User: The target is a carrier domain-containing protein from Candidatus Paceibacterota.

Target sequence: MTAAAAILAQVSNTIAEITGNDIEEVVAEALFEDDLGMSELELEKVIRTLNKKLGINLQLETVLSEGIEDVGALAQMVAEETELG

Starting minibinder: SDPERFHALMQDLFARLIDARRAFETDAEEAERRLRELVAVAQANATPEQKRDIAERLLRHAGERHERRPKTPEGEAALARIKRYLRQIAENN

Predicted complex (target, then binder):
């Protein structure tokens, strides 16, 4: 499993846990709101959980201002953050 | 093994459904082509019991997402077409 694949799996699992979506439904292409029914509050919880699990410090404001709207885009941002850490 | 393969199949089918749904925004003929491909992949790779499970799960996803969106005639028409294709997965043809 590549480092990128491992990060995507962590992001997907965290989203499924917090939102209650079926894990198979949380694919990289899935939009947070339209495809997963994720509220902004739930997205904040996902980000806080990922920060704790991975030892990074993503801000909800950054995720929103960068226009991150799908699972794959968040996973890419998380991967970049872990590399810079 | 069969559980890991079914899991991967489901992920692929959800990704295809999302892509087809988005295509309805710009190109309904392409969206329907993608749905026909989705049906073909499901039918080629699933047992009859799995086909019913697949159809049920994809129909539930499509219905739940529609319930969370503003209702428009275009959205209703797209949903109706999506449901028709998804039901074909489990039909005897």
């Amino acid at each position: 499993m590549t480092a990128a694949a491992a990060i995507l799996a962590q992001v997907s699992n965290t989203i499924a846990e917090i939102t209650g979506n079926d894990i198979e439904e949380v694919v990289a292409e899935a939009l947070f709101e339209d495809d997963l029914g994720m509220s902004e509050l739930e997205l904040e919880k996902v980000i806080r959980t990922l920060n704790k699990k991975l030892g990074i410090n993503l801000q909800l404001e950054t995720v929103l201002s960068e226009g991150i709207e799908d699972v794959g885009a968040l996973a890419q941002m998380v991967a970049e953050e872990t590399e810079l850490g | 093994s069969d559980p890991e393969r079914f899991h991967a199949l489901m992920q692929d089918l959800f990704a295809r459904l999302i892509d087809a749904r988005r295509a309805f925004e710009t190109d309904a003929e392409e969206a329907e082509r993608r749905l026909r491909e989705l049906v073909a992949v499901a039918q080629a790779n699933a047992t009859p019991e799995q086909k019913r499970d697949i159809a049920e799960r994809l129909l539930r996803h499509a219905g739940e997402r529609h319930e969370r969106r503003p209702k428009t005639p275009e959205g209703e028409a797209a949903l109706a077409r999506i449901k028709r294709y998804l039901r074909q997965i489990a039909e005897n043809n």

Model: All structures and binding outcomes here are computed predictions, with no affinity measurements behind them.

User: What does Gln11Pro/Arg22Lys do to the binder? In its first helix, Gln11 rests on target Glu24, while Arg22 reaches the target's Glu29 backbone, Leu31 and Asp35.

Model: Predicted affinity is lower, and the mutant has no reliable placement. Proline may distort the helix, and lysine may not reproduce arginine's hydrogen bond and salt bridge together, but the effects cannot be separated.

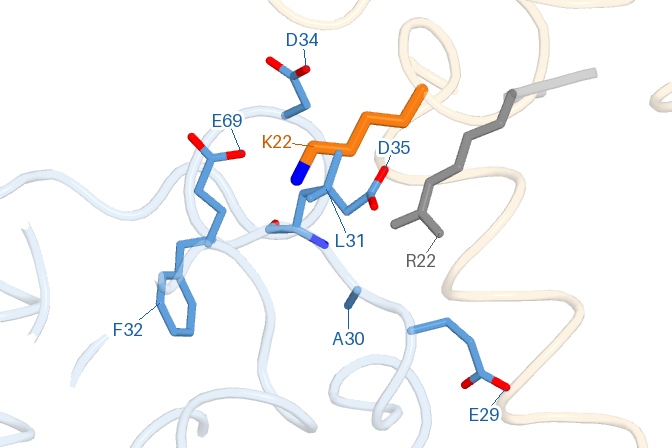
Arg22Lys, overlaid on the earlier pose near target Glu29, Leu31 and Asp35, with the old side chain gray, the new orange and target residues blue. Only one of the repeated predictions is pictured each time, with dashes for its possible hydrogen bonds; the discussion ignores those that don't recur across predictions.

User: And Ile18Ala? That first-helix isoleucine packs against target Ala30 and Asp35.

Model: It is predicted to bind far worse, with no convincing pose. A methyl group probably leaves too much space unfilled.

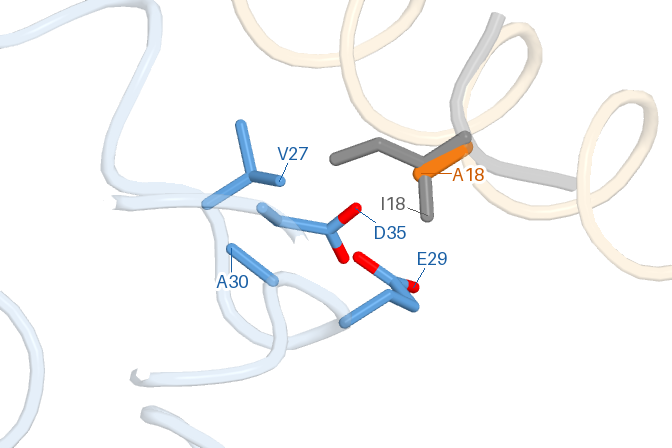
Ile18Ala beside target Ala30 and Asp35.

User: Arg57, in the third helix, forms salt bridges with target Asp22 and Glu24. What about Arg57His?

Model: This swap is predicted to weaken binding, and the pose becomes uncertain. Histidine is shorter and mostly neutral, so it likely serves those carboxylates poorly.

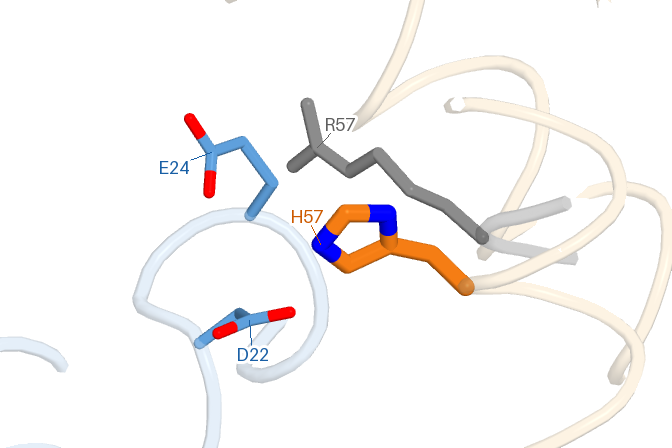
Arg57His near target Asp22 and Glu24.

User: And Arg57Tyr, facing the same acidic pair?

Model: Predicted affinity is much lower, again without a dependable pose. Bulk apparently cannot replace positive charge.

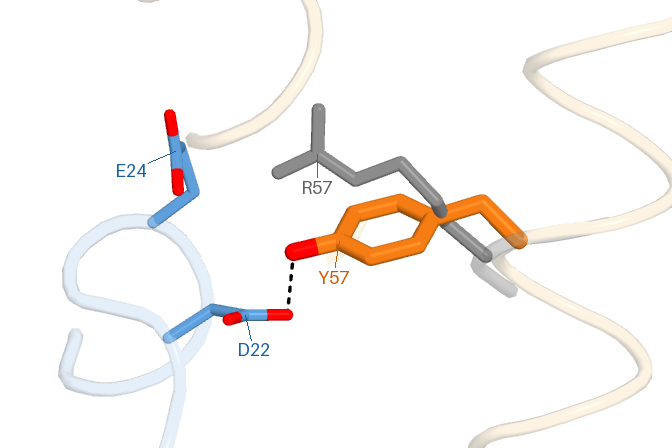
Arg57Tyr near target Asp22 and Glu24.

User: What about Phe14Tyr/Arg81Thr? Phe14, in the first helix, lies against target Glu24 and Glu25; Arg81, in the fourth, makes no lasting contact.

Model: The pair is predicted to improve binding and becomes the incumbent. Tyr14 keeps the packing and hydrogen-bonds to target Asp22, though binder Arg68 loses its bond to the target's Leu36 backbone. Thr81 stays out of contact. The hydroxyl is a plausible cause, but this mutant does not isolate it.

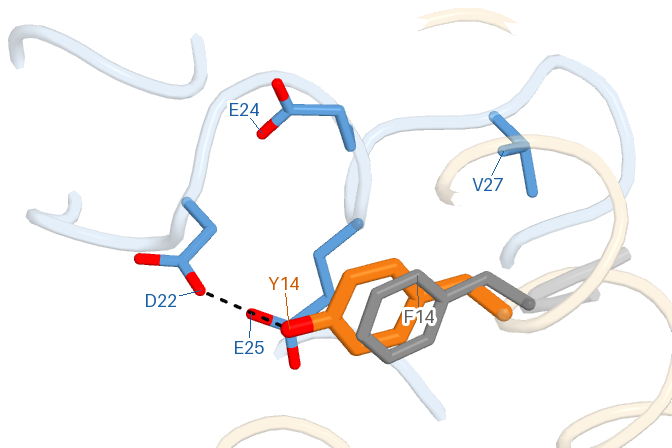
Phe14Tyr among target Asp22, Glu24 and Glu25.

User: How does Met10Gln/Arg60Phe fare? Met10, in the first helix, touches target Glu24, and Arg60, in the third, pairs with target Asp22.

Model: It is far inferior by the score. Gln10 retains the packing, but Phe60 leaves the interface and binder Tyr14 loses its hydrogen bond. Abandoning target Asp22 may be costly, though either swap could contribute.

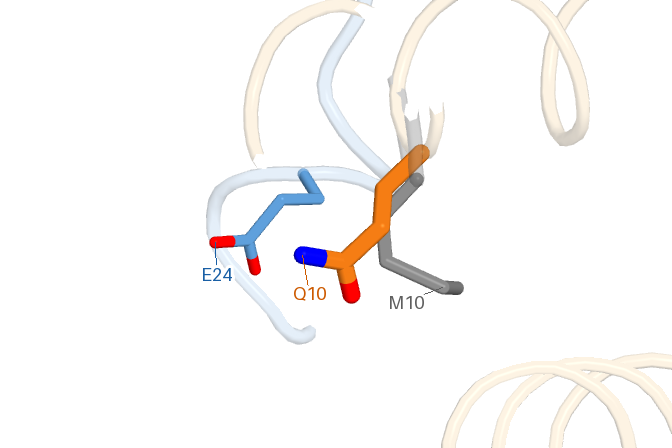
Met10Gln beside target Glu24.

User: What if Tyr14Phe reverses that earlier swap? The tyrosine currently bonds to target Asp22 and covers target Glu24 and Glu25.

Model: The mutant is predicted to bind worse. Packing survives, but the hydrogen bond goes. Since binder Thr81 remains, this suggests the hydroxyl itself helps.

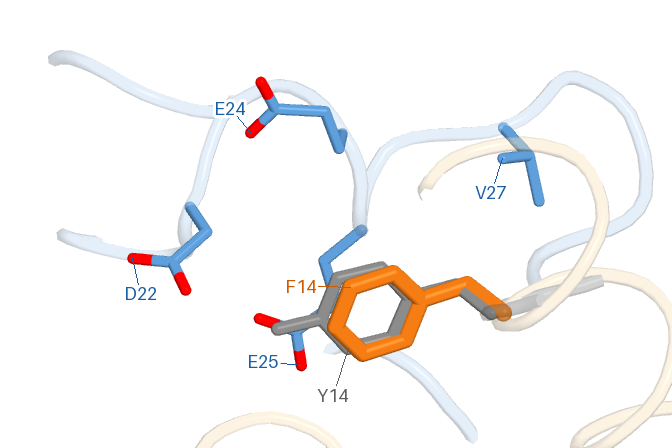
Tyr14Phe near target Asp22, Glu24 and Glu25.

User: In the incumbent, Arg57 pairs with target Glu24. What does Arg57Gln do?

Model: It is predicted to impair binding severely, leaving no trustworthy pose. Like histidine and tyrosine, glutamine can donate hydrogen bonds, so the missing ingredient is probably arginine's charge and reach.

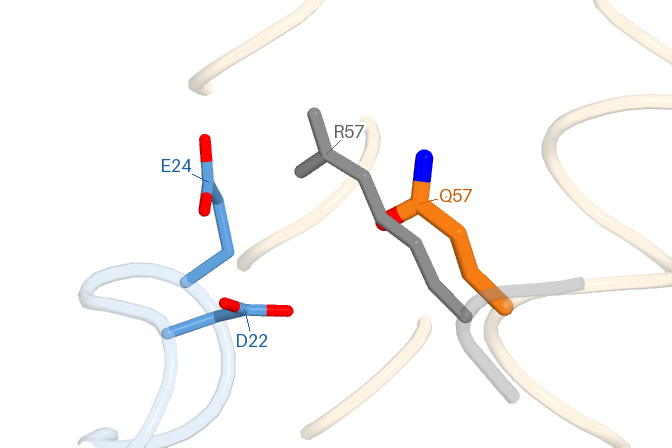
Arg57Gln near target Asp22 and Glu24.

User: And Asp19Leu, at a first-helix position with no consistent target contact?

Model: Predicted affinity is higher, making this the incumbent. Leu19 only grazes target Glu29, and binder Glu25 now sits near the like-charged target Asp34. The benefit may come from removing a negative charge near an acidic surface, or from leucine's preference for helices.

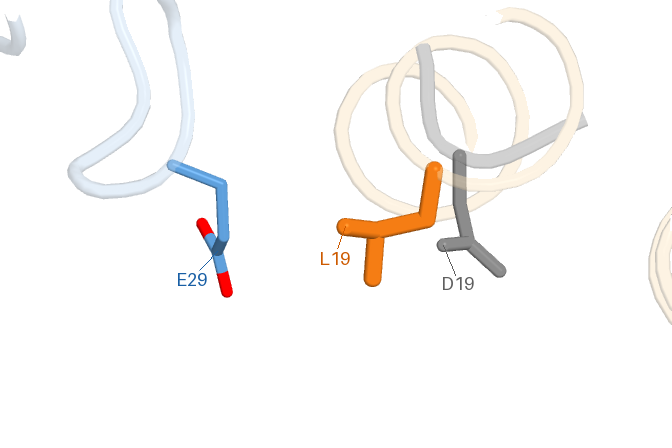
Asp19Leu beside target Glu29.

User: What about Gln11Val, where glutamine leans on target Glu24?

Model: It is inferior by the score. Val11 keeps that contact, both it and binder Ala15 touch target Val27, and the like-charge approach disappears. However, binder Tyr14 loses its hydrogen bond. Valine's branched side chain may sit poorly in this helix.

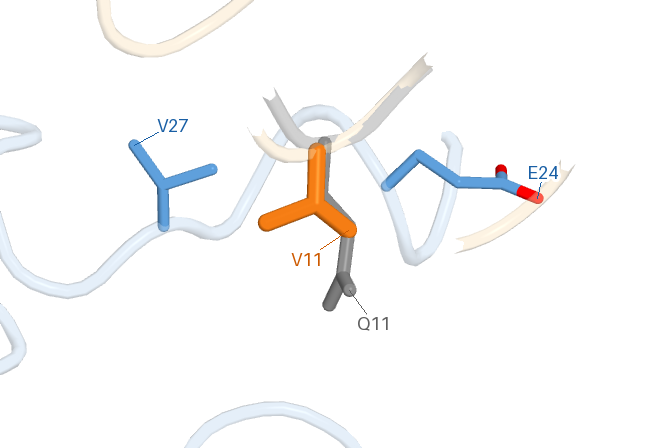
Gln11Val beside target Glu24 and Val27.

User: The binder's own Glu29, in the second helix, has no regular contact with the target. What does Glu29Ala do?

Model: It is predicted to strengthen binding and is carried forward. Ala29 makes no contact either, but binder Arg21 gains a salt bridge to target Asp34, binder Arg65 shifts its packing from target Asp35 to Asp34, and binder Ile18 reaches target Glu29. Binder Tyr14 loses its bond to target Asp22. The effect looks indirect, perhaps through reduced charge repulsion.

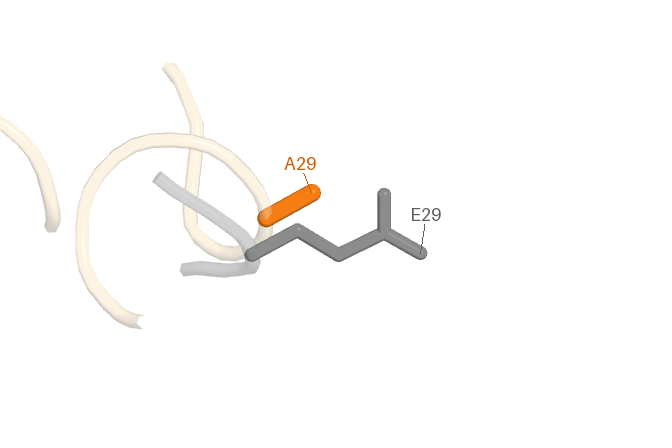
Glu29Ala, with no target residue close enough to draw.

User: Gln11 now touches both Glu24 and Val27 of the target. How does Gln11Val fare here?

Model: Predicted affinity drops sharply. Valine keeps both contacts, but binder Arg21 and Arg65 lose their salt bridges to target Asp34. Binder Arg65 returns to target Asp35, and binder Arg68 bonds to the target's Gly37 backbone. The swap may shift how the whole binder sits.

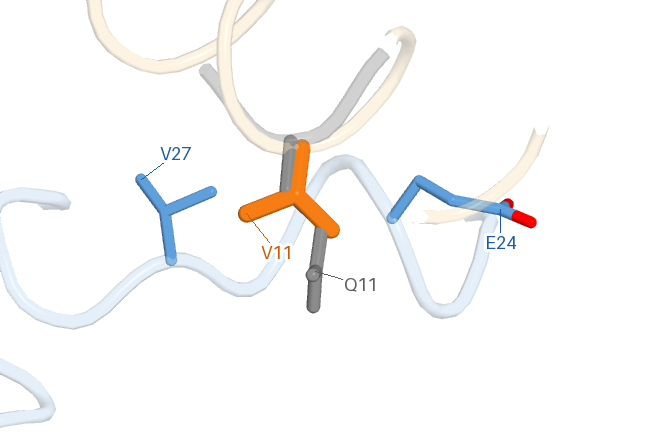
Gln11Val near target Glu24 and Val27.

User: And Tyr14Phe/Lys51Arg? Tyr14 lies on target Glu24 and Glu25, while Lys51, in the third helix, has no stable contact.

Model: This mutant is predicted to bind much worse. Phe14 packs similarly and Arg51 stays out of contact, yet binder Ile18 leaves target Glu29, and binder Arg21 and Arg65 lose contacts with target Asp34. Each swap's share is unclear.

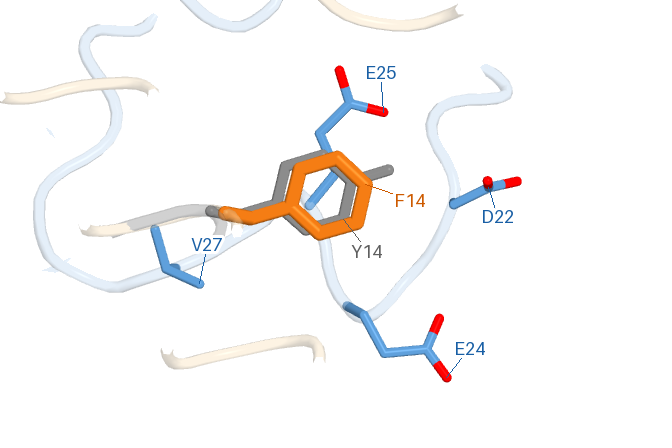
Tyr14Phe beside target Glu24 and Glu25.

User: What about Tyr14Phe alone, from that same packing position?

Model: Predicted affinity is lower. The ring contacts persist, while both salt bridges from binder Arg21 and Arg65 to target Asp34 vanish. This incumbent already lacks the hydrogen bond to target Asp22, so that bond cannot fully explain the preference for tyrosine. Its more polar ring may simply suit these acidic surroundings.

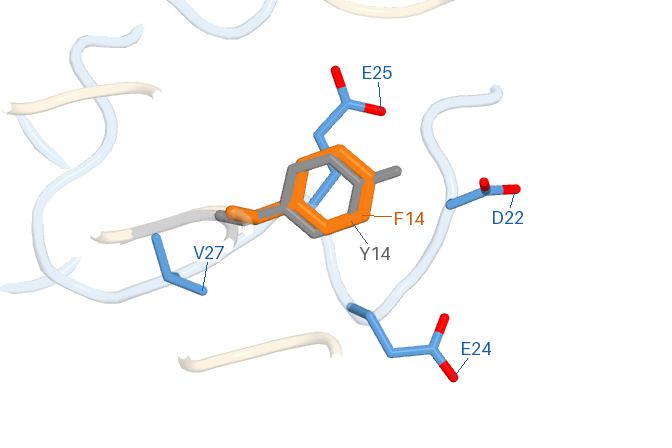
Tyr14Phe with target Asp22, Glu24 and Glu25.

User: What does Arg33Ala do? That second-helix arginine makes no persistent target contact.

Model: It is predicted to impair binding. Ala33 is also out of contact, but binder Arg65 moves toward target Asp35 and Leu36, binder Arg21 releases target Asp34, and binder Ile18 leaves target Glu29. Losing positive charge may weaken long-range attraction.

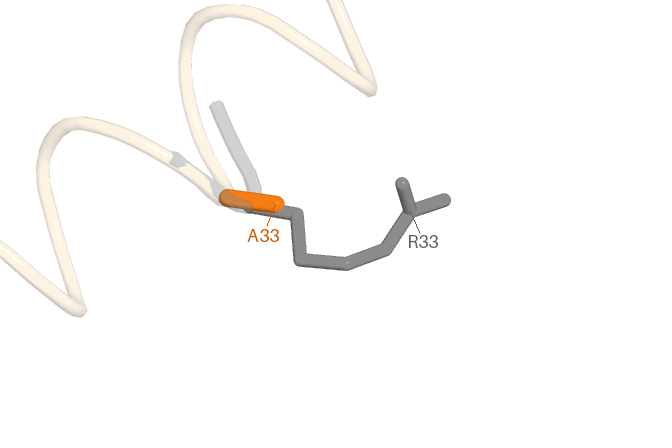
Arg33Ala, with no target residue near enough to show.

User: And Pro3Glu/Tyr14Phe? Pro3, early in the first helix, has no steady partner; Tyr14 rests on target Glu24 and Glu25.

Model: The pair is far inferior by the score. Glu3 finds no partner and Phe14 keeps its packing, but binder Ile18, Arg21 and Arg65 again lose contacts with target Glu29 or Asp34. The drop exceeds that of Tyr14Phe alone, so the added negative charge may compound it.

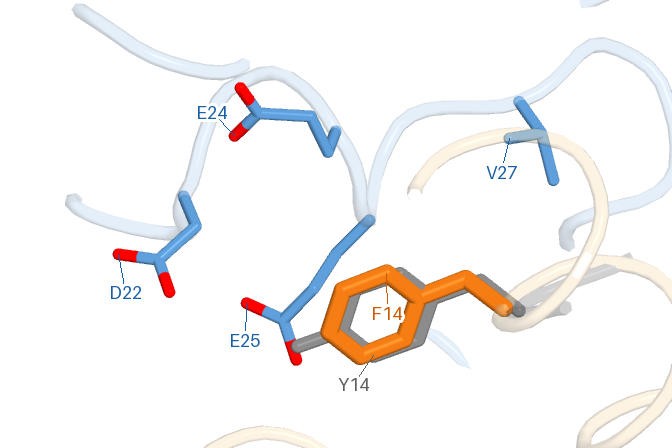
Tyr14Phe near target Glu24 and Glu25.

User: How about Gln11Val/Lys83Gln? Gln11 touches target Glu24 and Val27, and Lys83, in the fourth helix, makes no lasting contact.

Model: It is predicted to weaken binding. Val11 keeps both contacts and Gln83 gains none. Binder Glu64 approaches the like-charged target Glu25, while binder Ile18 and Arg65 lose packing on target Glu29 and Asp34, respectively. The contacts do not explain why the drop is smaller than with Gln11Val alone.

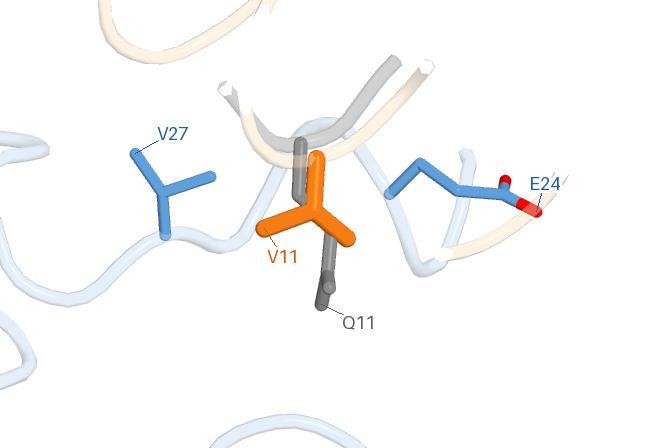
Gln11Val with target Glu24 and Val27.

User: Which design is best overall?

Model: The incumbent carrying Phe14Tyr/Asp19Leu/Glu29Ala/Arg81Thr is predicted to bind far better than the start, with a confidently modelled interface.

Final sequence: SDPERFHALMQDLYARLILARRAFETDAAEAERRLRELVAVAQANATPEQKRDIAERLLRHAGERHERRPKTPEGEAALATIKRYLRQIAENN

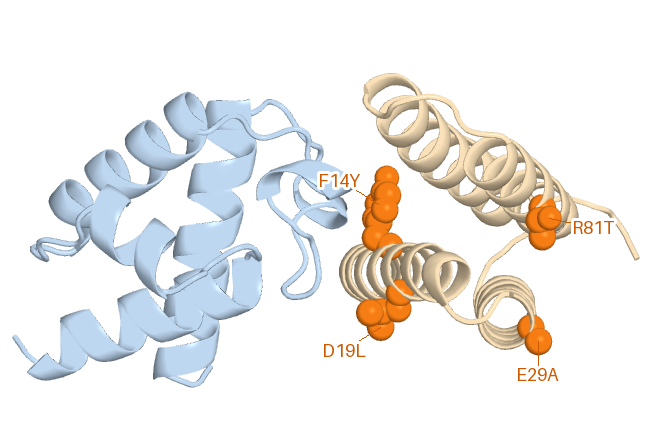
The final complex, with the target pale blue, the binder pale orange and side chains that differ from the start as orange spheres.

User: What does this target want from a binder?

Model: The predictions favor positive charge around close helical packing. Binder Arg57 pairs with target Glu24, binder Arg21 and Arg22 with target Asp35, and binder Arg21, Arg65 and Arg69 with target Asp34. Binder His7 and His61 hydrogen-bond to target Glu24 and Glu25, respectively, though neither is varied here.

On the binder's first helix, they favor glutamine at 11, tyrosine at 14 and a bulky hydrophobic residue such as isoleucine at 18. Neutral residues are preferred to acids at binder positions 19 and 29, despite little or no direct contact.

They argue against replacing binder Arg57 or Arg33 with neutral residues, shrinking binder Ile18, or placing valine at 11 or phenylalanine at 14, even when local packing looks intact.